Target sequence: MSIAIDQSITKPLIYKYKNICRSPIAEAVLIYLIEKQYLCTLWYVDSAALGEGHVDSLPDPRAIQTLRKHSAARYLHRARQIHPSDFVKYDYIFGMDLNNISALKSQAKEVQNSKAKILLLGDYDPQGERIIRDPYNDDDLNGFEQCYQQCMRCCNAFLEQNPHTTG

Starting binder sequence: DHRAAGRAYIRQIARDFPDNEDLSELAEALQEVVEDPDDIGLIQYAIRAARRASHRHPEAEALAEGIFALLLELFREQQ

Structure prediction before any mutation:
């Protein structure tokens, strides 16, 4: 008799709103760190977008190039439409900037029994950079590399501050 | 033994969910694990695909959970 089933799974959701540059990097980095630490049985990451025009948007080629440089491009995945049930089903919903957070909080107000913690990913940055800047308008790849490094810091800190416990 | 179980699940996905992109990705991931069951990276990718299928598609939840249980056995053998 195999009894495998009573492990808690922590479910972060990456919010993708008009962010074809930084949010794909954040999602890929979080999944990468979970797999490198062999935590895939304890964590489930998904992503969701607001509005039909943002579902299935391709990441910016520069974000893909940056992730390939770090061997993390295989963790990219298509977002789906955000749904009111996400605020009940997920433990965390991450935004990249304050506009994301404002939009998410407005949506959460309309959901009964919302449990998800709506968090700014940059709040986890040990260097104190609360906003993950959108490098869309940059002239070179330095902004994308800085975004990657910041996402690495934030996601590492998040996982360290939220160690999985069986309960 | 787990190869046979894996191939049966792949056939079931093709039969029951032929137009579902998430289930198709799971079947492809499971096929790679069946062909190389010692590759922890393939096993972890397949686990993620199984959970995505289970969480996104209630109609496939039982199938995806069965696949997850198989993959969990393989994952633990590599630890």
């Amino acid at each position: 008799m195999s009894i495998a089933i009573d492990q808690s799974i922590t479910k972060p959701l990456i919010y993708k709103y008009k962010n074809i540059c930084r949010s794909p990097i954040a999602e890929a980095v979080l999944i990468y760190l979970i797999e490198k630490q062999y935590l895939c049985t304890l964590w489930y990451v998904d992503s969701a977008a607001l509005g039909e025009g943002h579902v299935d948007s391709l990441p910016d080629p520069r974000a893909i190039q940056t992730l390939r440089k770090h061997s993390a491009a295989r963790y990219l995945h298509r977002a789906r439409q955000i749904h009111p049930s996400d605020f009940v089903k997920y433990d965390y919903i991450f935004g990249m900037d304050l506009n994301n957070i404002s939009a998410l909080k407005s949506q959460a107000k309309e959901v009964q029994n919302s449990k998800a913690k709506i968090l700014l990913l940059g709040d986890y940055d040990p260097q104190g950079e609360r906003i993950i800047r959108d490098p869309y308008n940059d002239d070179d790849l330095n902004g994308f590399e800085q975004c990657y490094q910041q996402c690495m810091r934030c996601c590492n800190a998040f996982l360290e501050q939220n160690p999985h416990t069986t309960g | 033994d787990h190869r046979a179980a894996g191939r049966a699940y792949i056939r079931q996905i093709a039969r029951d969910f032929p137009d579902n992109e998430d289930l198709s990705e799971l079947a492809e991931a499971l096929q790679e694990v069946v062909e190389d069951p010692d590759d922890i990276g393939l096993i972890q990718y397949a686990i993620r695909a199984a959970r995505r299928a289970s969480h996104r598609h209630p109609e496939a939840e039982a199938l995806a959970e069965g696949i997850f249980a198989l993959l969990l056995e393989l994952f633990r053998e590599q630890q």

The target was a low molecular weight phosphotyrosine protein phosphatase-like protein from Nicrophorus vespilloides, and the design was a 79-residue minibinder. All structures and binding effects described here were computed, not measured.

The binder initially met the target mainly through its third helix. One end lay against a stretch of the target that included E35, Y38, C40 and T41, with help from F75 on the binder's fourth helix. The other end reached target K11, Y44, D46 and R80, while the binder's second helix approached target H77 and R78. Each variant was made from the working design, meaning the best design up to that point. All mutations refer to the binder.

## Variant 1: E21->A/D22->Q

E21->A/D22->Q was likely, relative to the working design, detrimental to binding the target. On the binder's second helix, E21 had formed a salt bridge with target R78, and D22 had grazed target H77. Neither neutral replacement kept a lasting contact, and the hydrogen bond from binder E25 to target H77 also disappeared. Loosening this whole edge may have caused the decline, though the two mutations could not be separated. The starting binder remained the working design.

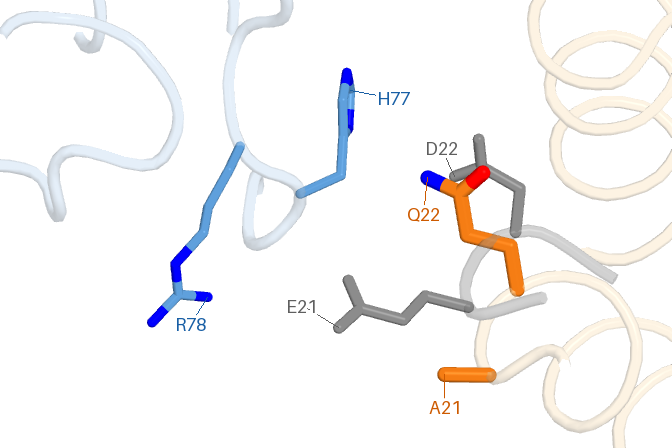
Close-up of E21->A/D22->Q with target H77 and R78, showing old side chains in gray, new ones in orange and target residues in blue. Throughout, dashed lines are the polar contacts of just the one model drawn; some don't hold up in repeat predictions, and the text doesn't count them.

## Variant 2: Q44->D

With Q44->D, binding to the target was likely to be far poorer. Binder Q44, on the third helix, had donated a hydrogen bond to the backbone of target E35 and rested against target E35, Y38 and C40. The variant could not be placed reliably on the target and was dropped. Aspartate is shorter, lacks the amide donor and would bring a negative charge near that glutamate, any of which could have spoiled the fit.

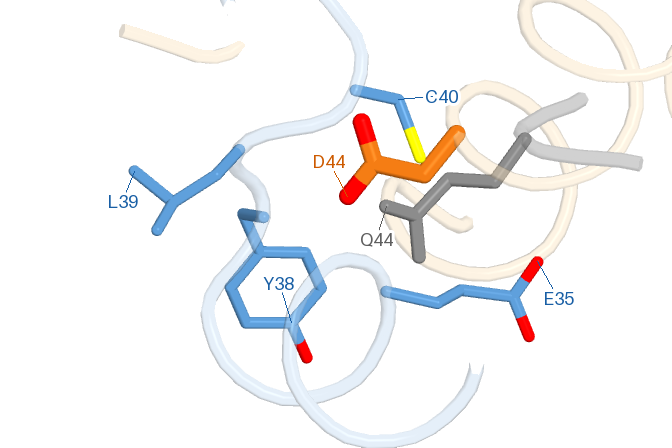
Close-up of Q44->D with target E35, Y38, L39 and C40.

## Variant 3: Q44->R

Taken alone, the Q44->R variant was predicted to bind much less tightly than the working design. Again no dependable model of the complex emerged. Arginine can donate hydrogen bonds and might have complemented target E35, so charge repulsion could not account for both results at this position. More plausibly, the space beside target E35, Y38 and C40 suited the size and neutrality of glutamine, which was retained.

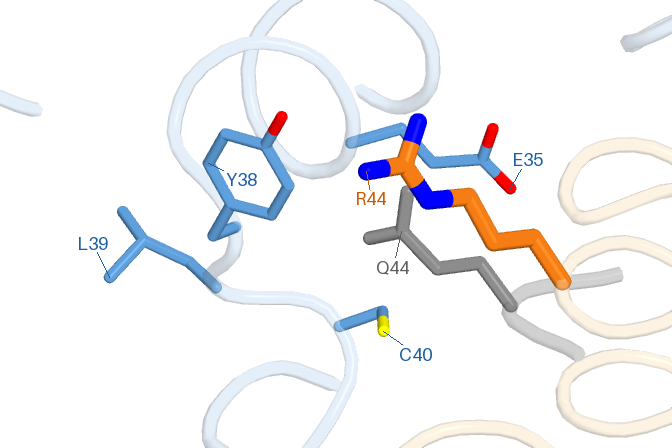
Close-up of Q44->R with target E35, Y38, L39 and C40.

## Variant 4: R56->K/F75->H

For the R56->K/F75->H variant, binding to the target probably deteriorated sharply. Binder R56, late in the third helix, had made a salt bridge with target D46 and a hydrogen bond to the backbone of target R78, while lying against the like-charged target R80. Binder F75 had covered target Y38, C40 and T41.

The variant's position on the target was uncertain, and it was discarded. Lysine keeps the charge but lacks arginine's flat hydrogen-bonding group, and histidine is smaller and more polar than phenylalanine. Either change could have been responsible.

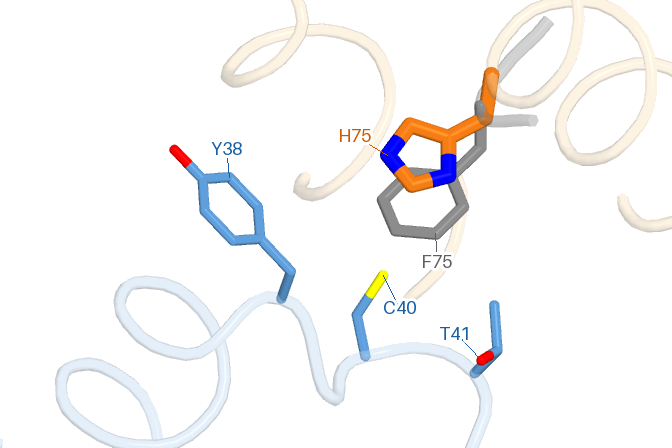
Close-up of F75->H with target Y38, C40 and T41, the variant laid onto the earlier design's pose.

## Variant 5: E25->Q

E25->Q, applied to this binder, yielded predicted binding about equal to that of the working design. The second-helix glutamate had hydrogen-bonded to target H77, whereas glutamine made no persistent contact. Elsewhere, binder Y45 settled against target R74. The lost bond was apparently either worth little or offset by the new contact. E25 stayed.

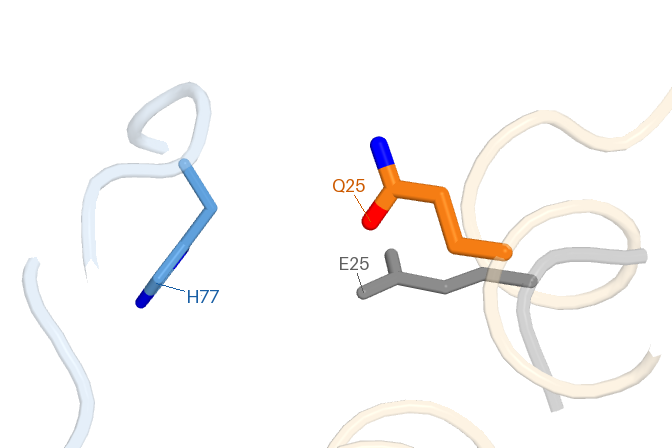
Close-up of E25->Q with target H77.

## Variant 6: I40->L/R51->D

I40->L/R51->D was likely very detrimental to binding, relative to the working design. Both positions lay on the binder's third helix. I40 had leaned on target Y38, while R51 had stretched along target I9, T41 and Y44 and hydrogen-bonded to the backbone of target C40 and T41.

No trustworthy binding arrangement was found, and the pair was dropped. Aspartate is short and cannot donate to backbone carbonyls, making it the more obvious suspect, but an effect of the leucine could not be excluded.

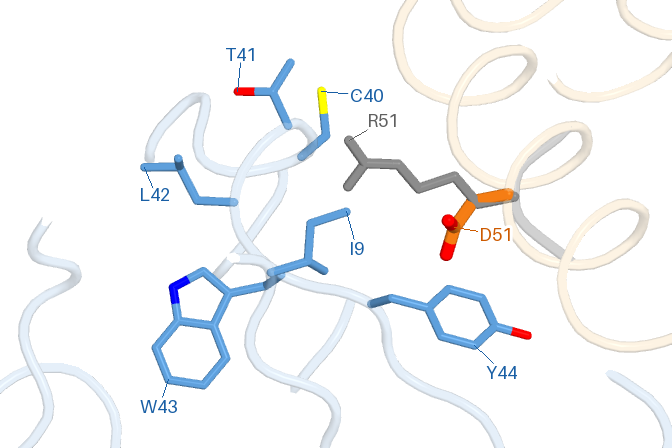
Close-up of R51->D with target I9, C40, T41 and Y44 among the residues drawn, the variant laid onto the earlier design's pose.

## Variant 7: R51->H/Q79->T

With R51->H/Q79->T, binding was expected to be much poorer. Binder Q79, the last residue of the chain, had only brushed target Y38. Histidine at binder position 51 may have been too short and rigid to reach the target backbone as arginine had. The complex could not be modelled with confidence, however, so neither mutation could be singled out. Neither was kept.

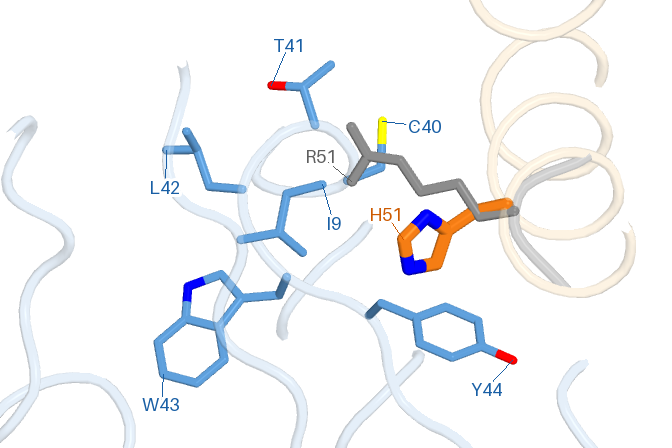
Close-up of R51->H with target I9, C40, T41 and Y44 among the residues drawn, the variant laid onto the earlier design's pose.

## Variant 8: R56->P

On its own, the R56->P variant was predicted to bind less tightly than the working design. Proline kept none of the arginine's contacts with target D46, R78 and R80. Binder E21 and E25 also lost their links to target R78 and H77, and binder H55 came away from target Y44. A new hydrogen bond from binder R51 to the backbone of target W43 evidently did not compensate. Proline offers no polar side chain and may also have distorted the end of the helix. It was not carried forward.

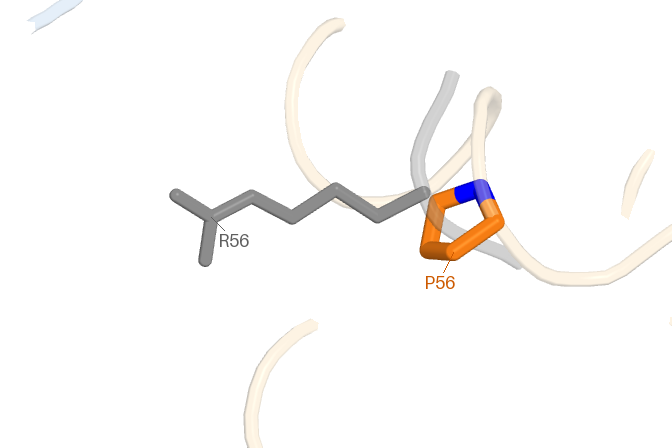
Close-up of R56->P, with the old binder laid onto the new pose and no target residue near enough to be drawn.

## Variant 9: I40->Q/R51->H

For the I40->Q/R51->H variant, binding probably deteriorated. Binder Q40 still lay against target Y38, as isoleucine had. Binder H51 kept contact with target Y44 but lost the arginine's reach to target I9 and T41 and its hydrogen bonds to the target backbone. This supported the idea that histidine fitted poorly here, although it was never tested alone and the decline was milder than in variant 7. The working design was unchanged.

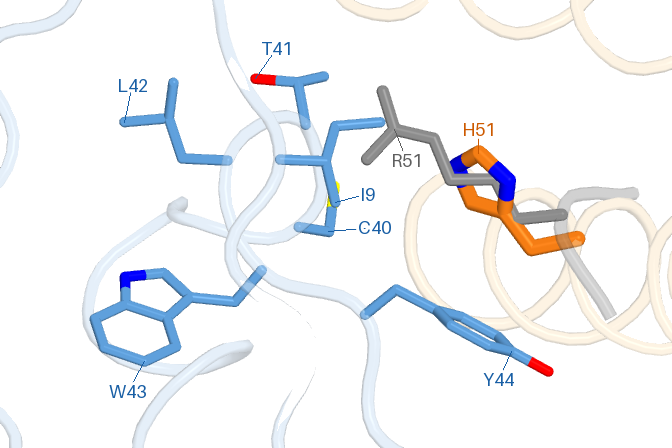
Close-up of R51->H with target I9, C40, T41, L42, W43 and Y44.

## Variant 10: Q44->I/R56->Q

Q44->I/R56->Q yielded a far looser predicted binder, with no well-defined placement on the target. Branched, nonpolar isoleucine could not reproduce the way binder Q44 met target E35, and glutamine at binder position 56 gave up the salt bridge to target D46. The result agreed with the earlier sensitivity of position 44, but both changes may have contributed. The pair was discarded.

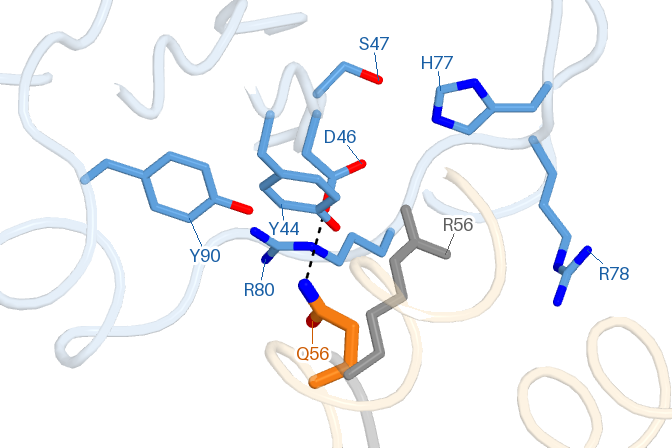
Close-up of R56->Q with target Y44, D46, R78, R80 and Y90 among the residues drawn.

## Variant 11: E21->D

E21->D was likely neutral for binding, relative to the working design. The shorter aspartate kept the negative charge, but the salt bridge to target R78 faded to a glancing contact. Together with variant 5, this suggested that neither of the second helix's polar links mattered much individually. E21 was retained.

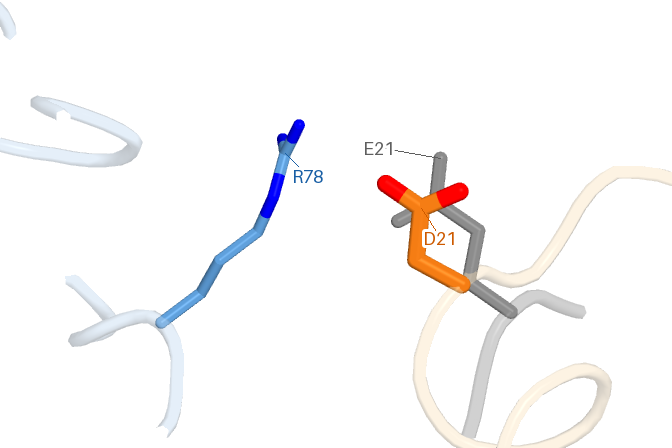
Close-up of E21->D with target R78.

## Variant 12: R51->Q/R56->Y

With R51->Q/R56->Y, binding was likely to be better, and this variant became the working design. Binder Q51 gave up the contacts with target I9 and T41 but kept the hydrogen bond to the backbone of target C40 and still rested on target Y44. Binder Y56 lay against target D46 and R80 and hydrogen-bonded to both, as well as to target Y90.

The neighbouring arginines also rearranged. Binder R52 gained a salt bridge to target D46 and a hydrogen bond to target Y44, while binder R48 lost its salt bridge to target E35 and bonded to the backbone of target V45. The links from binder E21 and E25 to target R78 and H77 were lost.

Tyrosine plausibly suited this patch of mixed charge because its hydroxyl can both donate and accept hydrogen bonds, and its ring can lie beside target R80 without repulsion. Glutamine seemed to preserve the backbone bonding that histidine had lacked. The gain could be credited only to the pair.

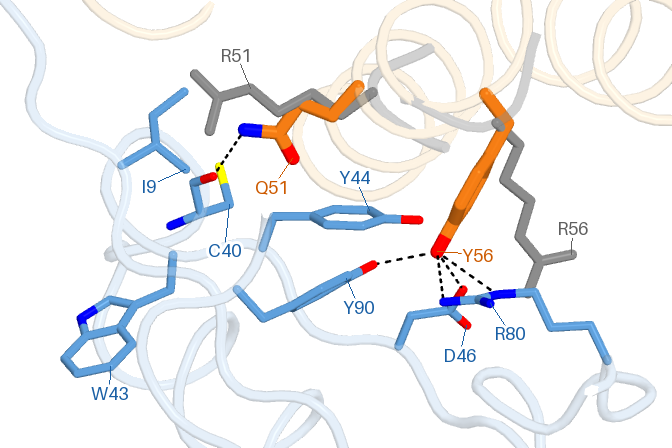
Close-up of R51->Q/R56->Y with target C40, Y44, D46, R80 and Y90 among the residues drawn.

## Variant 13: L72->A

Taken alone, the L72->A variant was predicted to bind more tightly than the working design, and the mutation was carried forward. Binder L72, on the fourth helix, had pressed against target T41, which alanine scarcely reached. Binder F68 now met that threonine, binder Q51 added a hydrogen bond to the backbone of target W43, and binder Y56 came to rest on target Y44 rather than D46.

Binder Q44 lost its hydrogen bond to target E35, suggesting that this bond was not the whole reason glutamine suited the position, and binder R48 left target I31. Removing the leucine's bulk may have let the binder seat itself more favorably around target T41.

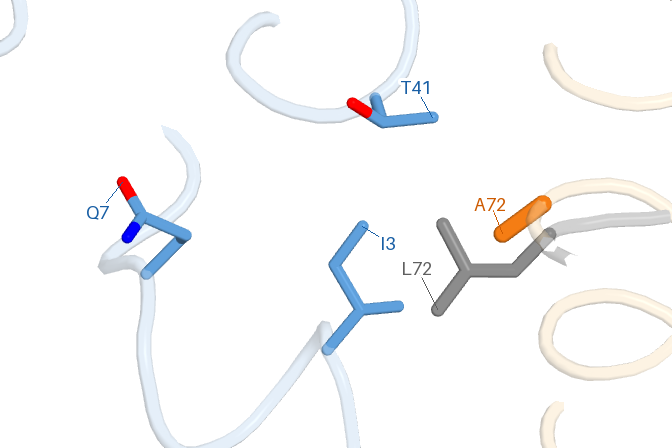
Close-up of L72->A with target I3, Q7 and T41.

## Variant 14: Q79->R

For the Q79->R variant, binding probably remained about the same. The binder's terminal glutamine by now lay against target Y38, and arginine did likewise. Either long side chain could apparently supply this contact, with no evident benefit from the charge. Q79 stayed.

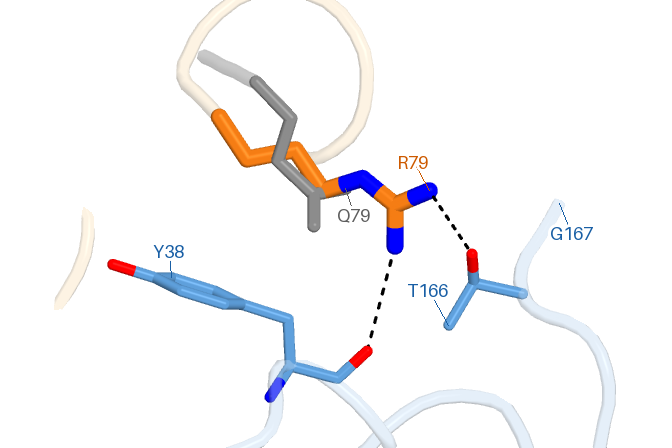
Close-up of Q79->R with target Y38, T166 and G167.

## Variant 15: P37->M/L74->I

P37->M/L74->I, applied to the working design, yielded a much looser predicted binder and was dropped. Neither binder position, 37 in a loop or 74 in the fourth helix, had a stable contact with the target before or after. Yet the binder shifted, losing the hydrogen bond from its G41 backbone to target R74, the contact of its Y45 with target Y75, and that of its R48 with target Y44.

The effect was presumably indirect. Removing proline could have relaxed the loop before the third helix, or the branched isoleucine could have disturbed the binder's own packing.

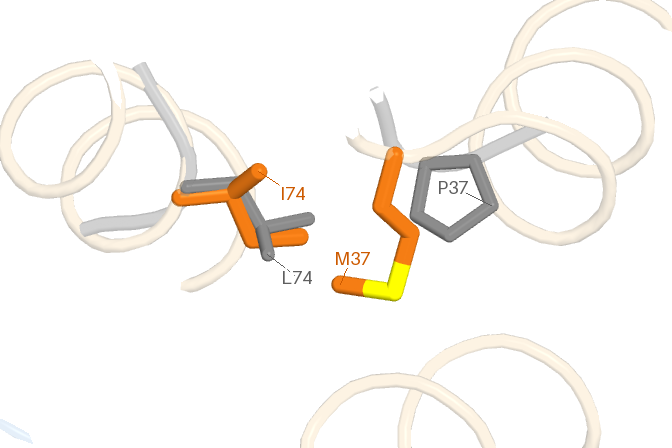
Close-up of P37->M/L74->I, with no target residue near enough to be drawn.

## Variant 16: D38->E

D38->E was likely neutral for binding, relative to the working design. Neither acid at this binder loop position engaged the target steadily. Binder Y45 gained a contact with target R74 and binder Q79 lost its contact with target Y38, with no apparent net effect. D38 was retained.

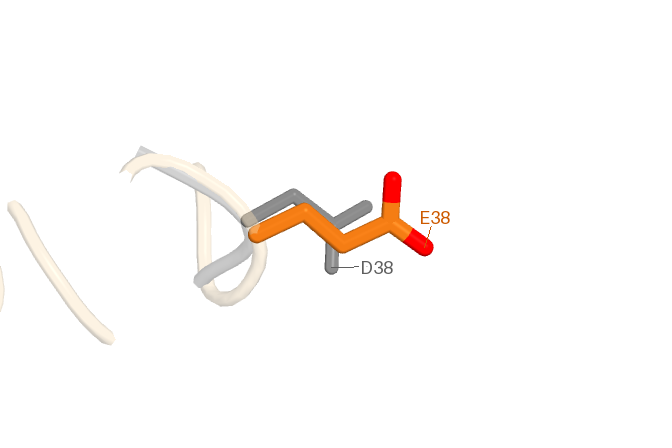
Close-up of D38->E, with no target residue near enough to be drawn.

## The final design

The best design was variant 13, which carried R51->Q/R56->Y/L72->A. It was predicted to bind far better than the starting binder, and its interface was modelled with confidence.

Final binder sequence: DHRAAGRAYIRQIARDFPDNEDLSELAEALQEVVEDPDDIGLIQYAIRAAQRASHYHPEAEALAEGIFALLAELFREQQ

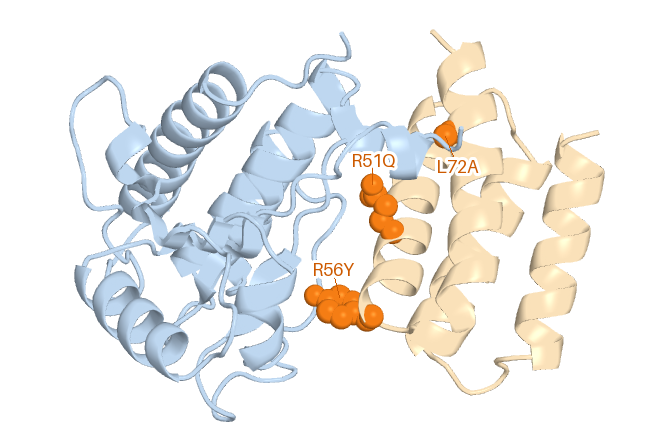
The whole final complex, with the target in pale blue, the binder in pale orange and the side chains that differ from the start as orange spheres.

## What the predictions favored

The predictions favored an interface carried by the binder's third helix. At binder position 44 they preferred a neutral, medium-length glutamine against target E35 and C40. At position 51 they favored a flexible hydrogen-bond donor able to reach the target backbone at C40 and W43. Glutamine there did best in combination with tyrosine at position 56, a polar aromatic residue among target Y44, D46, R80 and Y90. A small side chain was preferred at binder position 72, beside target T41.

Other contacts supported the final model, though their individual worth was not tested. Binder R48 and R52 paired with target E27 and D46, binder H55 hydrogen-bonded to target K11, K89 and Y90, and binder Y45 lay against target Y75. Binder I40, I47, F68 and F75 supplied nonpolar cover for target Y38, C40 and T41.

The predictions argued against aspartate or arginine at binder position 44 and proline at 56. Aspartate or histidine at 51, isoleucine at 44, lysine or glutamine at 56 and histidine at 75 appeared only in unfavorable pairs, so they warranted caution without individual blame. The same held for E21->A/D22->Q, and for P37->M/L74->I despite its lack of direct target contacts. Mild substitutions at binder positions 21, 25, 38 and 79 made little predicted difference.